# Minibinder mutants against a heavy-metal-associated domain

The target was a heavy-metal-associated domain-containing protein from Marinilactibacillus.

Target sequence: MKQQLTIKGMKCEGCVNNVQQNLASISTVEKVSVDLDNQTADVDSLTGITEEEAQEALAATAYQVTAIQ

Starting minibinder: SGEEIKDVDLTLENAEEVLKKMKPGEIYKVRVEDEEVAEKIEEIVRKVREEAGKAIVIMPGKKSKKEKEIIMLIFAKKA

Modelled complex:
Amino acid sequence: MKQQLTIKGMKCEGCVNNVQQNLASISTVEKVSVDLDNQTADVDSLTGITEEEAQEALAATAYQVTAIQ
Amino acid sequence: SGEEIKDVDLTLENAEEVLKKMKPGEIYKVRVEDEEVAEKIEEIVRKVREEAGKAIVIMPGKKSKKEKEIIMLIFAKKA
């Protein structure tokens, strides 16, 4: 299932790696691709993820999930 | 330090064999020349996951203003 997250606070390449690794740790996630310019993350998962799951994965960070489509 | 990222020279010819040997928790950093090659590496990752039963995730980067190549991170999840 393909979803796009909008993530507030990503400003640098270090942010991209951090977001990618944290989202990839969600058990159902198969692929994460982050677009720094658009501040989005494209996520492929087996069953889909919720905004709560995504925000919990980023809980130790300053980044905030503002939308999931 | 806390990261186990390895720079790996991955080609379309060697990718299947190399990915099958990944240990859980390893992250391979792979440089590919364009999106077409990156997509083909992704197909090989899916094949290895299906055939070898490994939980391998792609964290592909995109080409940035500072990069002439696309950086892909391939992560073997811990069971």

All structures and binding effects here were computed, not measured, and remain predictions however plausible they look.

## 1. L73Q

Binder L73, on strand 4, had no assignable contacts because the starting design could not be placed reliably on the target. The mutant ranked level with the start, which remained the current lead. Q73 only grazed target Q21.

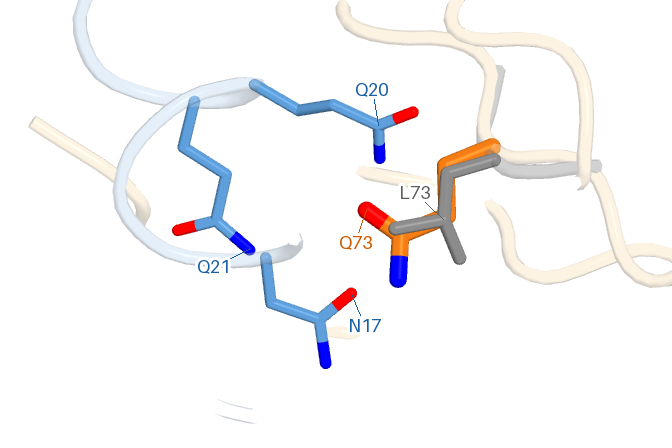
L73Q with target N17, Q20 and Q21; old side chains are gray, new ones orange and target residues blue. Dashes in these pictures mark polar contacts in a single prediction; the text follows the consensus of the predictions, so the two can differ.

## 2. F75L and K77S

Both replacements fell on strand 4 of the still unplaced binder. The pair scored below the current lead. Placement stayed uncertain, leaving no contacts to explain the decline.

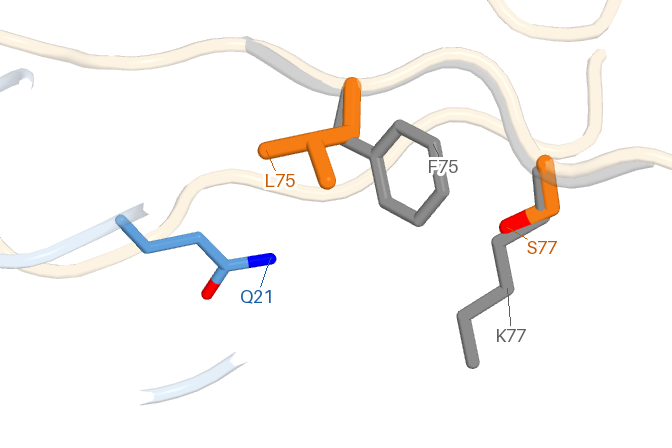
F75L and K77S with target Q21, the old binder overlaid on the new pose.

## 3. L73K

Binder L73, still without defined contacts, became lysine. This was expected to enhance affinity greatly, and the mutant became the current lead. K73 merely brushed target N17. A long, charged donor may suit this amide-rich helix, but so faint a contact hardly explains the gain.

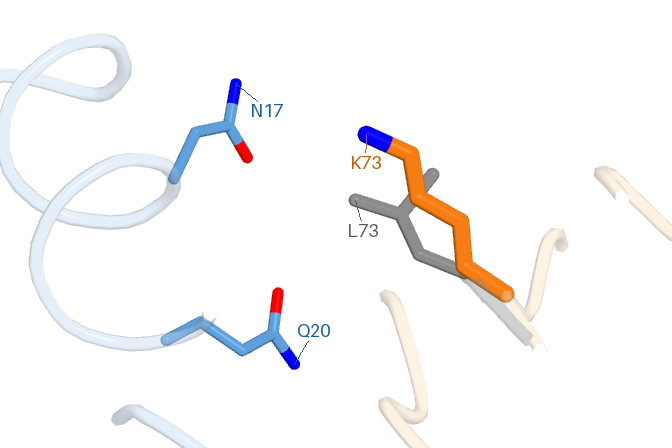
L73K with target N17 and Q20.

## 4. E3P and F75K

Binder loop residue E3 had grazed target Q21, while F75 rested against target A24. The mutant ranked worse. Neither new residue held a contact, and losing the aromatic cover over A24 was a plausible, unisolated cause.

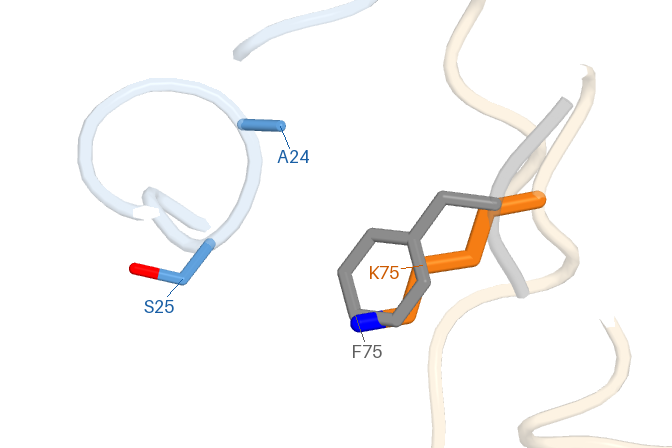
F75K with target A24 and S25.

## 5. P60Y

On binder strand 3, P60 had lain against target K31 and S33, its backbone hydrogen-bonded to target Q20. The mutant scored above the current lead and took its place. Y60 kept those contacts and added backbone pairing with target V32 and V34, probably helped by the backbone NH that proline lacks. Binder I27, K62 and K73 also gained contacts with target Q21, V34 and Q20, respectively.

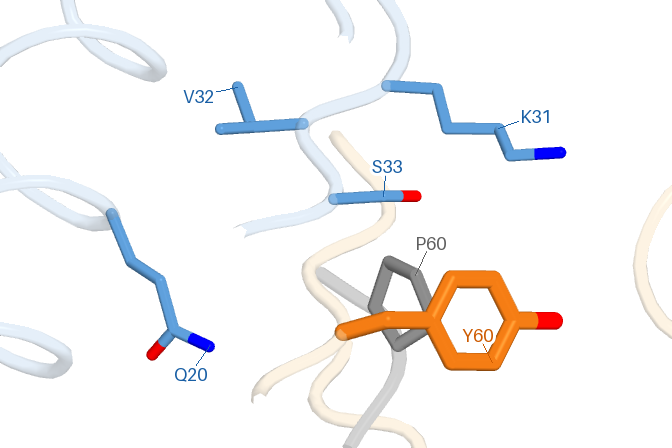
P60Y with target Q20, K31, V32 and S33.

## 6. I58H and Y60N

Binder I58 had paired with the backbone of target E30 and V32 and leaned on K31, which Y60 also covered, along with S33. Together the replacements were predicted to be very harmful. Backbone pairing survived, but N60 covered neither target residue, and binder R49 lost its hydrogen bond to target E30. Pairing alone was apparently insufficient.

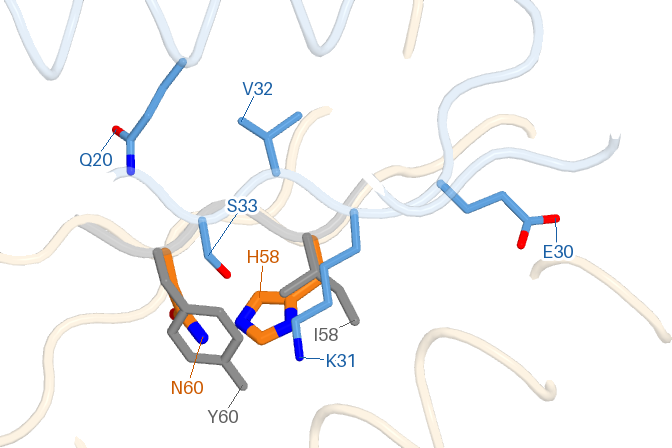
I58H and Y60N with target Q20 and E30 through S33.

## 7. G61P

G61, in the binder loop after strand 3, had lightly touched target V16, Q20 and V34. Proline was expected to reduce affinity. Those touches persisted, but hydrogen bonds from binder K62 to target V34 and binder K73 to target Q20 disappeared. The rigid ring probably distorted the loop.

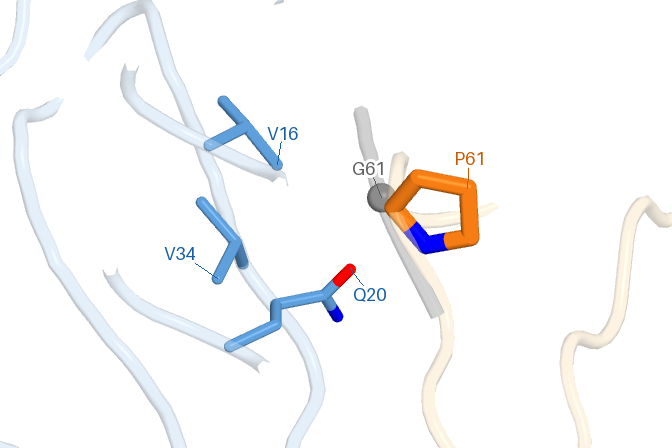
G61P with target V16, Q20 and V34.

## 8. M59Q and K73P

Binder M59 had nestled against target Q20, Q21 and A24, while K73 hydrogen-bonded to target N17 and Q20. The mutant ranked far worse and could not be placed reliably. Either a polar residue at 59 or a strand-breaking proline at 73 could have been responsible.

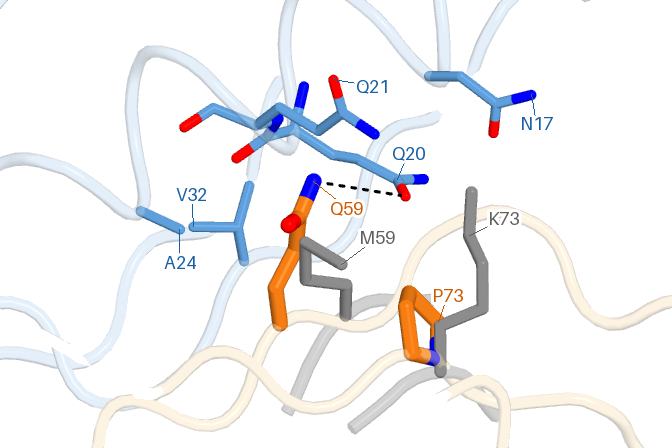
M59Q and K73P with target N17, Q20, Q21, A24 and V32.

## 9. M59N

Here binder M59, the residue against target Q20, Q21 and A24, changed alone. Asparagine scored far below the current lead, with no dependable pose. This spot on the target helix seemed to need a long nonpolar side chain, which neither amide supplied.

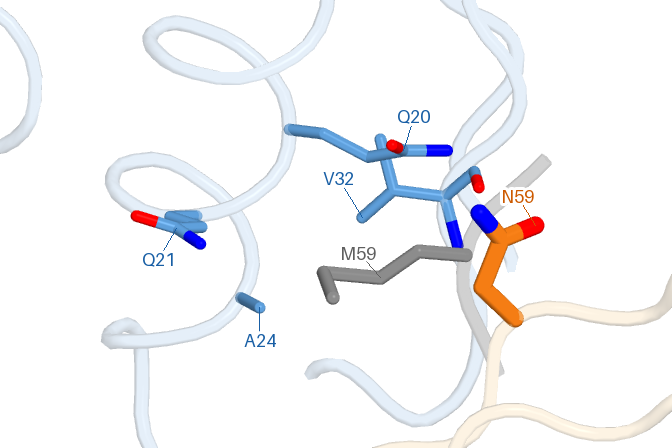
M59N with target Q20, Q21, A24 and V32.

## 10. L10M

Binder loop residue L10 had no lasting target contact. The replacement was predicted to be harmless but was not kept. M10 also stayed clear of the target, although binder K77 lost a hydrogen bond to the backbone of target S27.

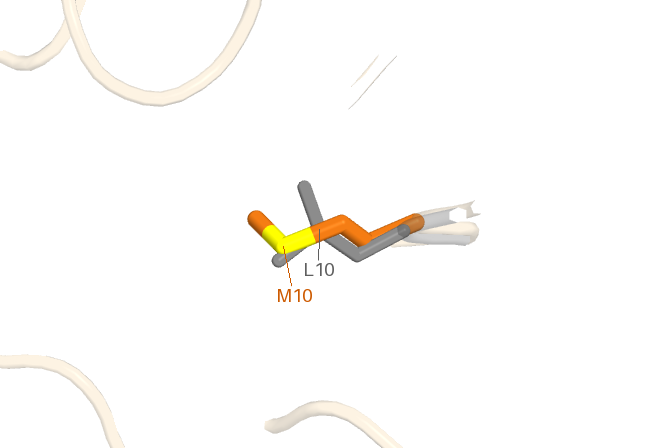
L10M, with no target residue near enough to draw.

## 11. R49Y and Y60W

From binder helix 2, R49 had held target E30 through packing, a salt bridge and a hydrogen bond to its backbone; Y60 covered target K31 and S33. A large reduction in affinity was expected. Y49 made no lasting contact, W60 lost S33, and packing on target Q21 and S25 diminished. New salt bridges from binder R46 to target E30 and D44 evidently did not compensate.

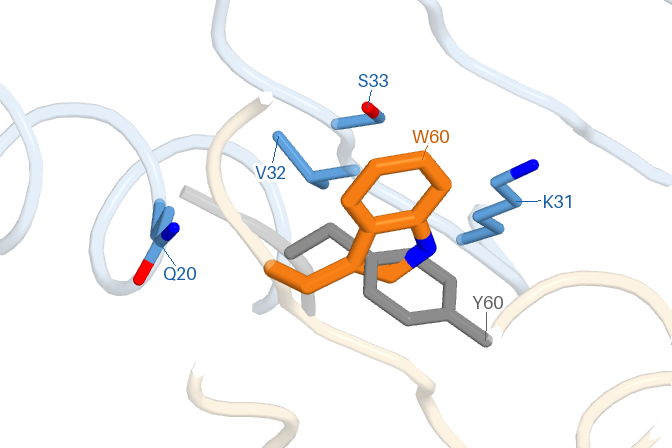
Y60W with target Q20, K31, V32 and S33.

## 12. E42W and Y60S

Binder E42, on helix 2, had formed a salt bridge with target K31, on which Y60 also rested. The mutant ranked much worse, and its placement became uncertain. Removing both the countercharge and the aromatic cover probably left K31 poorly partnered, though the effects were not separated.

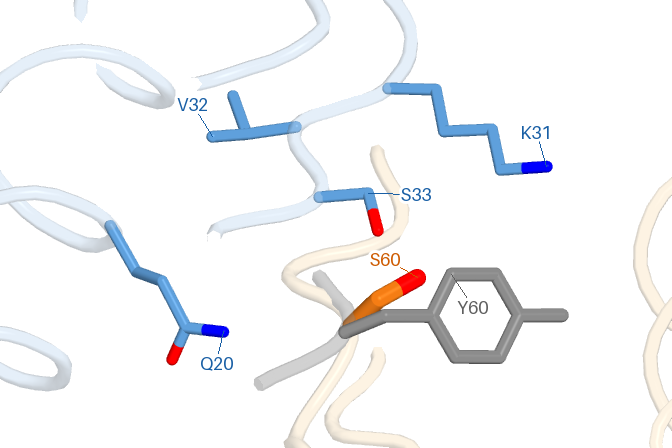
Y60S with target Q20, K31, V32 and S33.

## 13. V57A and K62R

On binder strand 3, V57 had touched target A24, V29 and E30, while loop residue K62 paired with the backbone of target V34. Predicted to be helpful, the pair was adopted as the current lead. A57 touched only E30, R62 traded the backbone bond for a salt bridge with target E13, and binder F75 gained target S25. Closer seating or the new charge pair might explain the gain.

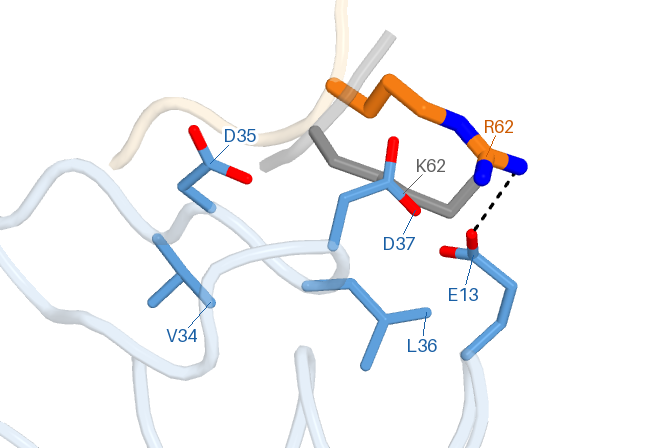
K62R with target E13 and V34 through D37.

## 14. R62K and S64D

Binder R62 had bridged to target E13, and nearby S64 had no lasting contact. The mutant scored level with the current lead and was set aside. K62 regained target V34 and formed a salt bridge with target D37, while D64 stayed free. Either acidic partner appeared adequate, hinting that V57A had contributed to the previous gain.

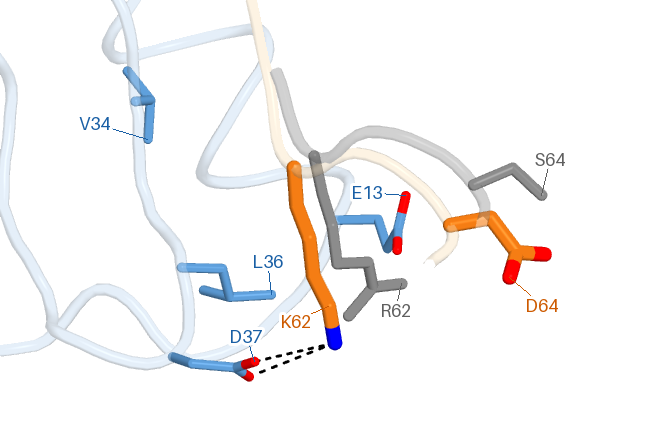
R62K and S64D with target E13, V34, L36 and D37.

## 15. I58F

Binder I58 had paired with target E30 and V32 and pressed against K31. Phenylalanine was predicted to be strongly harmful. It kept these contacts, but binder R49 lost its hydrogen bond to target E30, and R62 its bridge to target E13. The bulky ring may have shifted the binder.

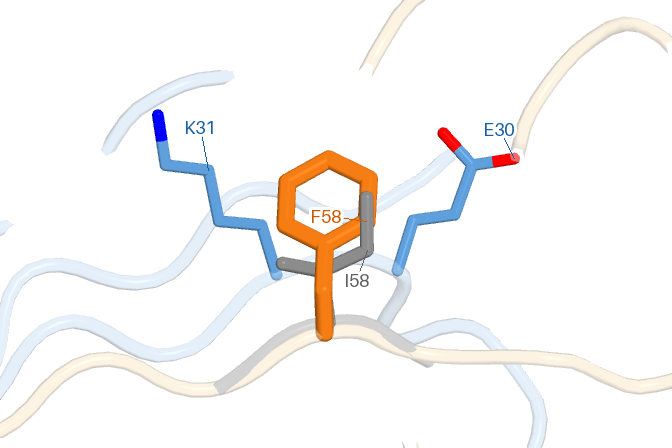
I58F with target E30 and K31.

## 16. E42D and R49K

Binder E42 and R49 had formed salt bridges with target K31 and E30, respectively, and R49 also bonded to the E30 backbone. The mutant scored far below the current lead. Both bridges survived, but that backbone bond vanished, as did binder F75's contact with target S25. Reach and hydrogen-bond geometry seemed to matter beyond charge.

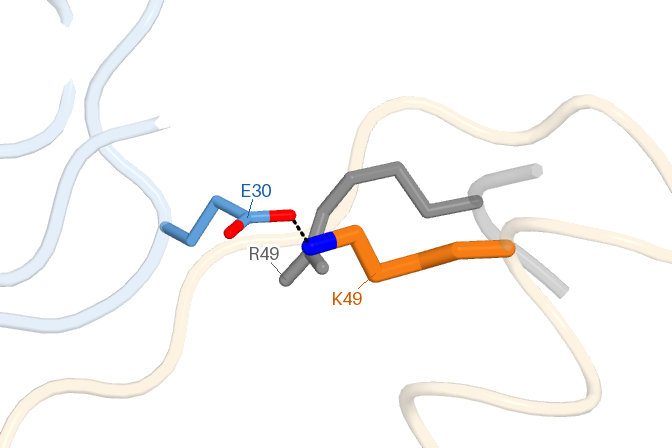
R49K with target E30.

## 17. L10M and G61A

Binder L10 had no lasting contact, and G61 skimmed target Q20 and V34. Predicted affinity was essentially unchanged, so the current lead stood. M10 stayed free and A61 also brushed target V16. Binder R62 exchanged its bridge to target E13 for backbone bonds with V34 and L36. The loop apparently accommodated a methyl group more easily than proline's ring.

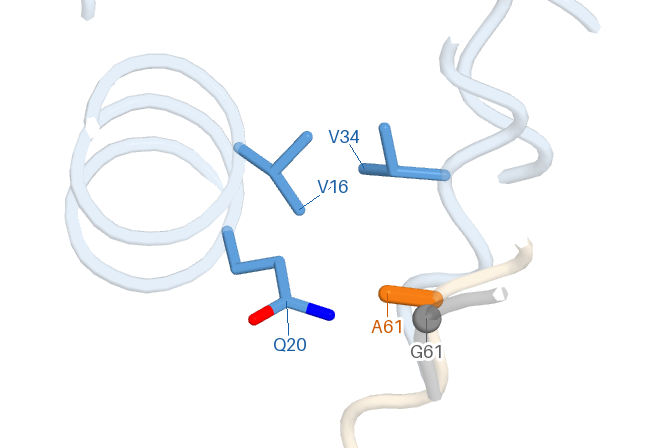
G61A with target V16, Q20 and V34.

## 18. I58V

Binder I58, paired with target E30 and V32 and resting on K31, lost one carbon. The mutant ranked alongside the current lead without displacing it. V58 kept the pairing but no longer touched K31, suggesting that a compact, strand-favoring residue mattered more than that contact.

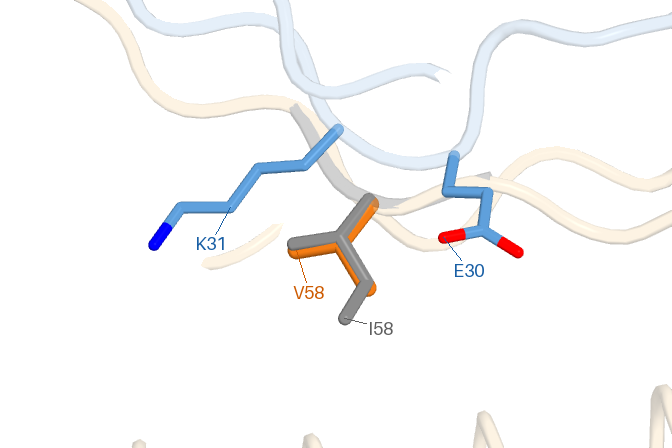
I58V with target E30 and K31.

## The best design

The best design was mutant 13, carrying V57A, P60Y, K62R and L73K. It ranked far better than the start, with a confidently predicted interface.

Final sequence: SGEEIKDVDLTLENAEEVLKKMKPGEIYKVRVEDEEVAEKIEEIVRKVREEAGKAIAIMYGRKSKKEKEIIMKIFAKKA

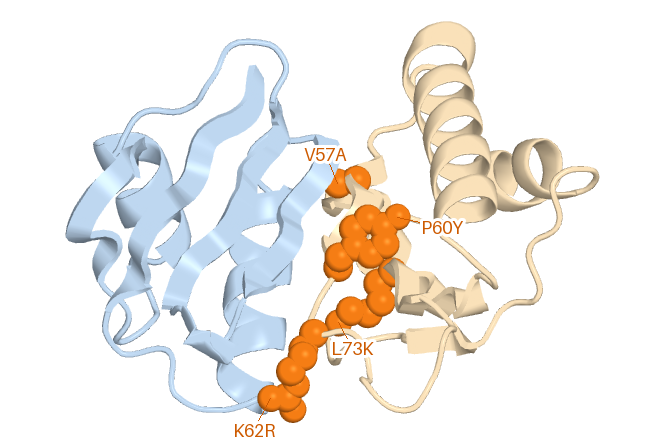
The final complex, with the target pale blue, the binder pale orange and side chains changed from the start as orange spheres.

## What this target wants

The predictions favored a binder strand paired with target E30, V32 and V34 through positions 58 and 60. Position 58 suited isoleucine or valine, but not phenylalanine. Tyrosine at 60 covered target K31 and S33; asparagine, serine and tryptophan all fared poorly there, though always alongside another replacement. Alanine sufficed at 57.

Against the target helix, the models favored methionine at binder position 59 for Q20, Q21 and A24, lysine at 73 for N17 and Q20, and probably phenylalanine at 75 for A24 and S25. Binder I27 touched target Q21, and K77 hydrogen-bonded to the backbone of target I26, S27 and V29.

The preferred charge partners were binder E42 for target K31 and binder R49 for target E30, and shortening both was costly even with charge preserved. Either arginine or lysine served at 62, near target E13 and D37. The predictions argued against proline at 60 or 61, amide side chains at 59 and aromatic bulk at 58.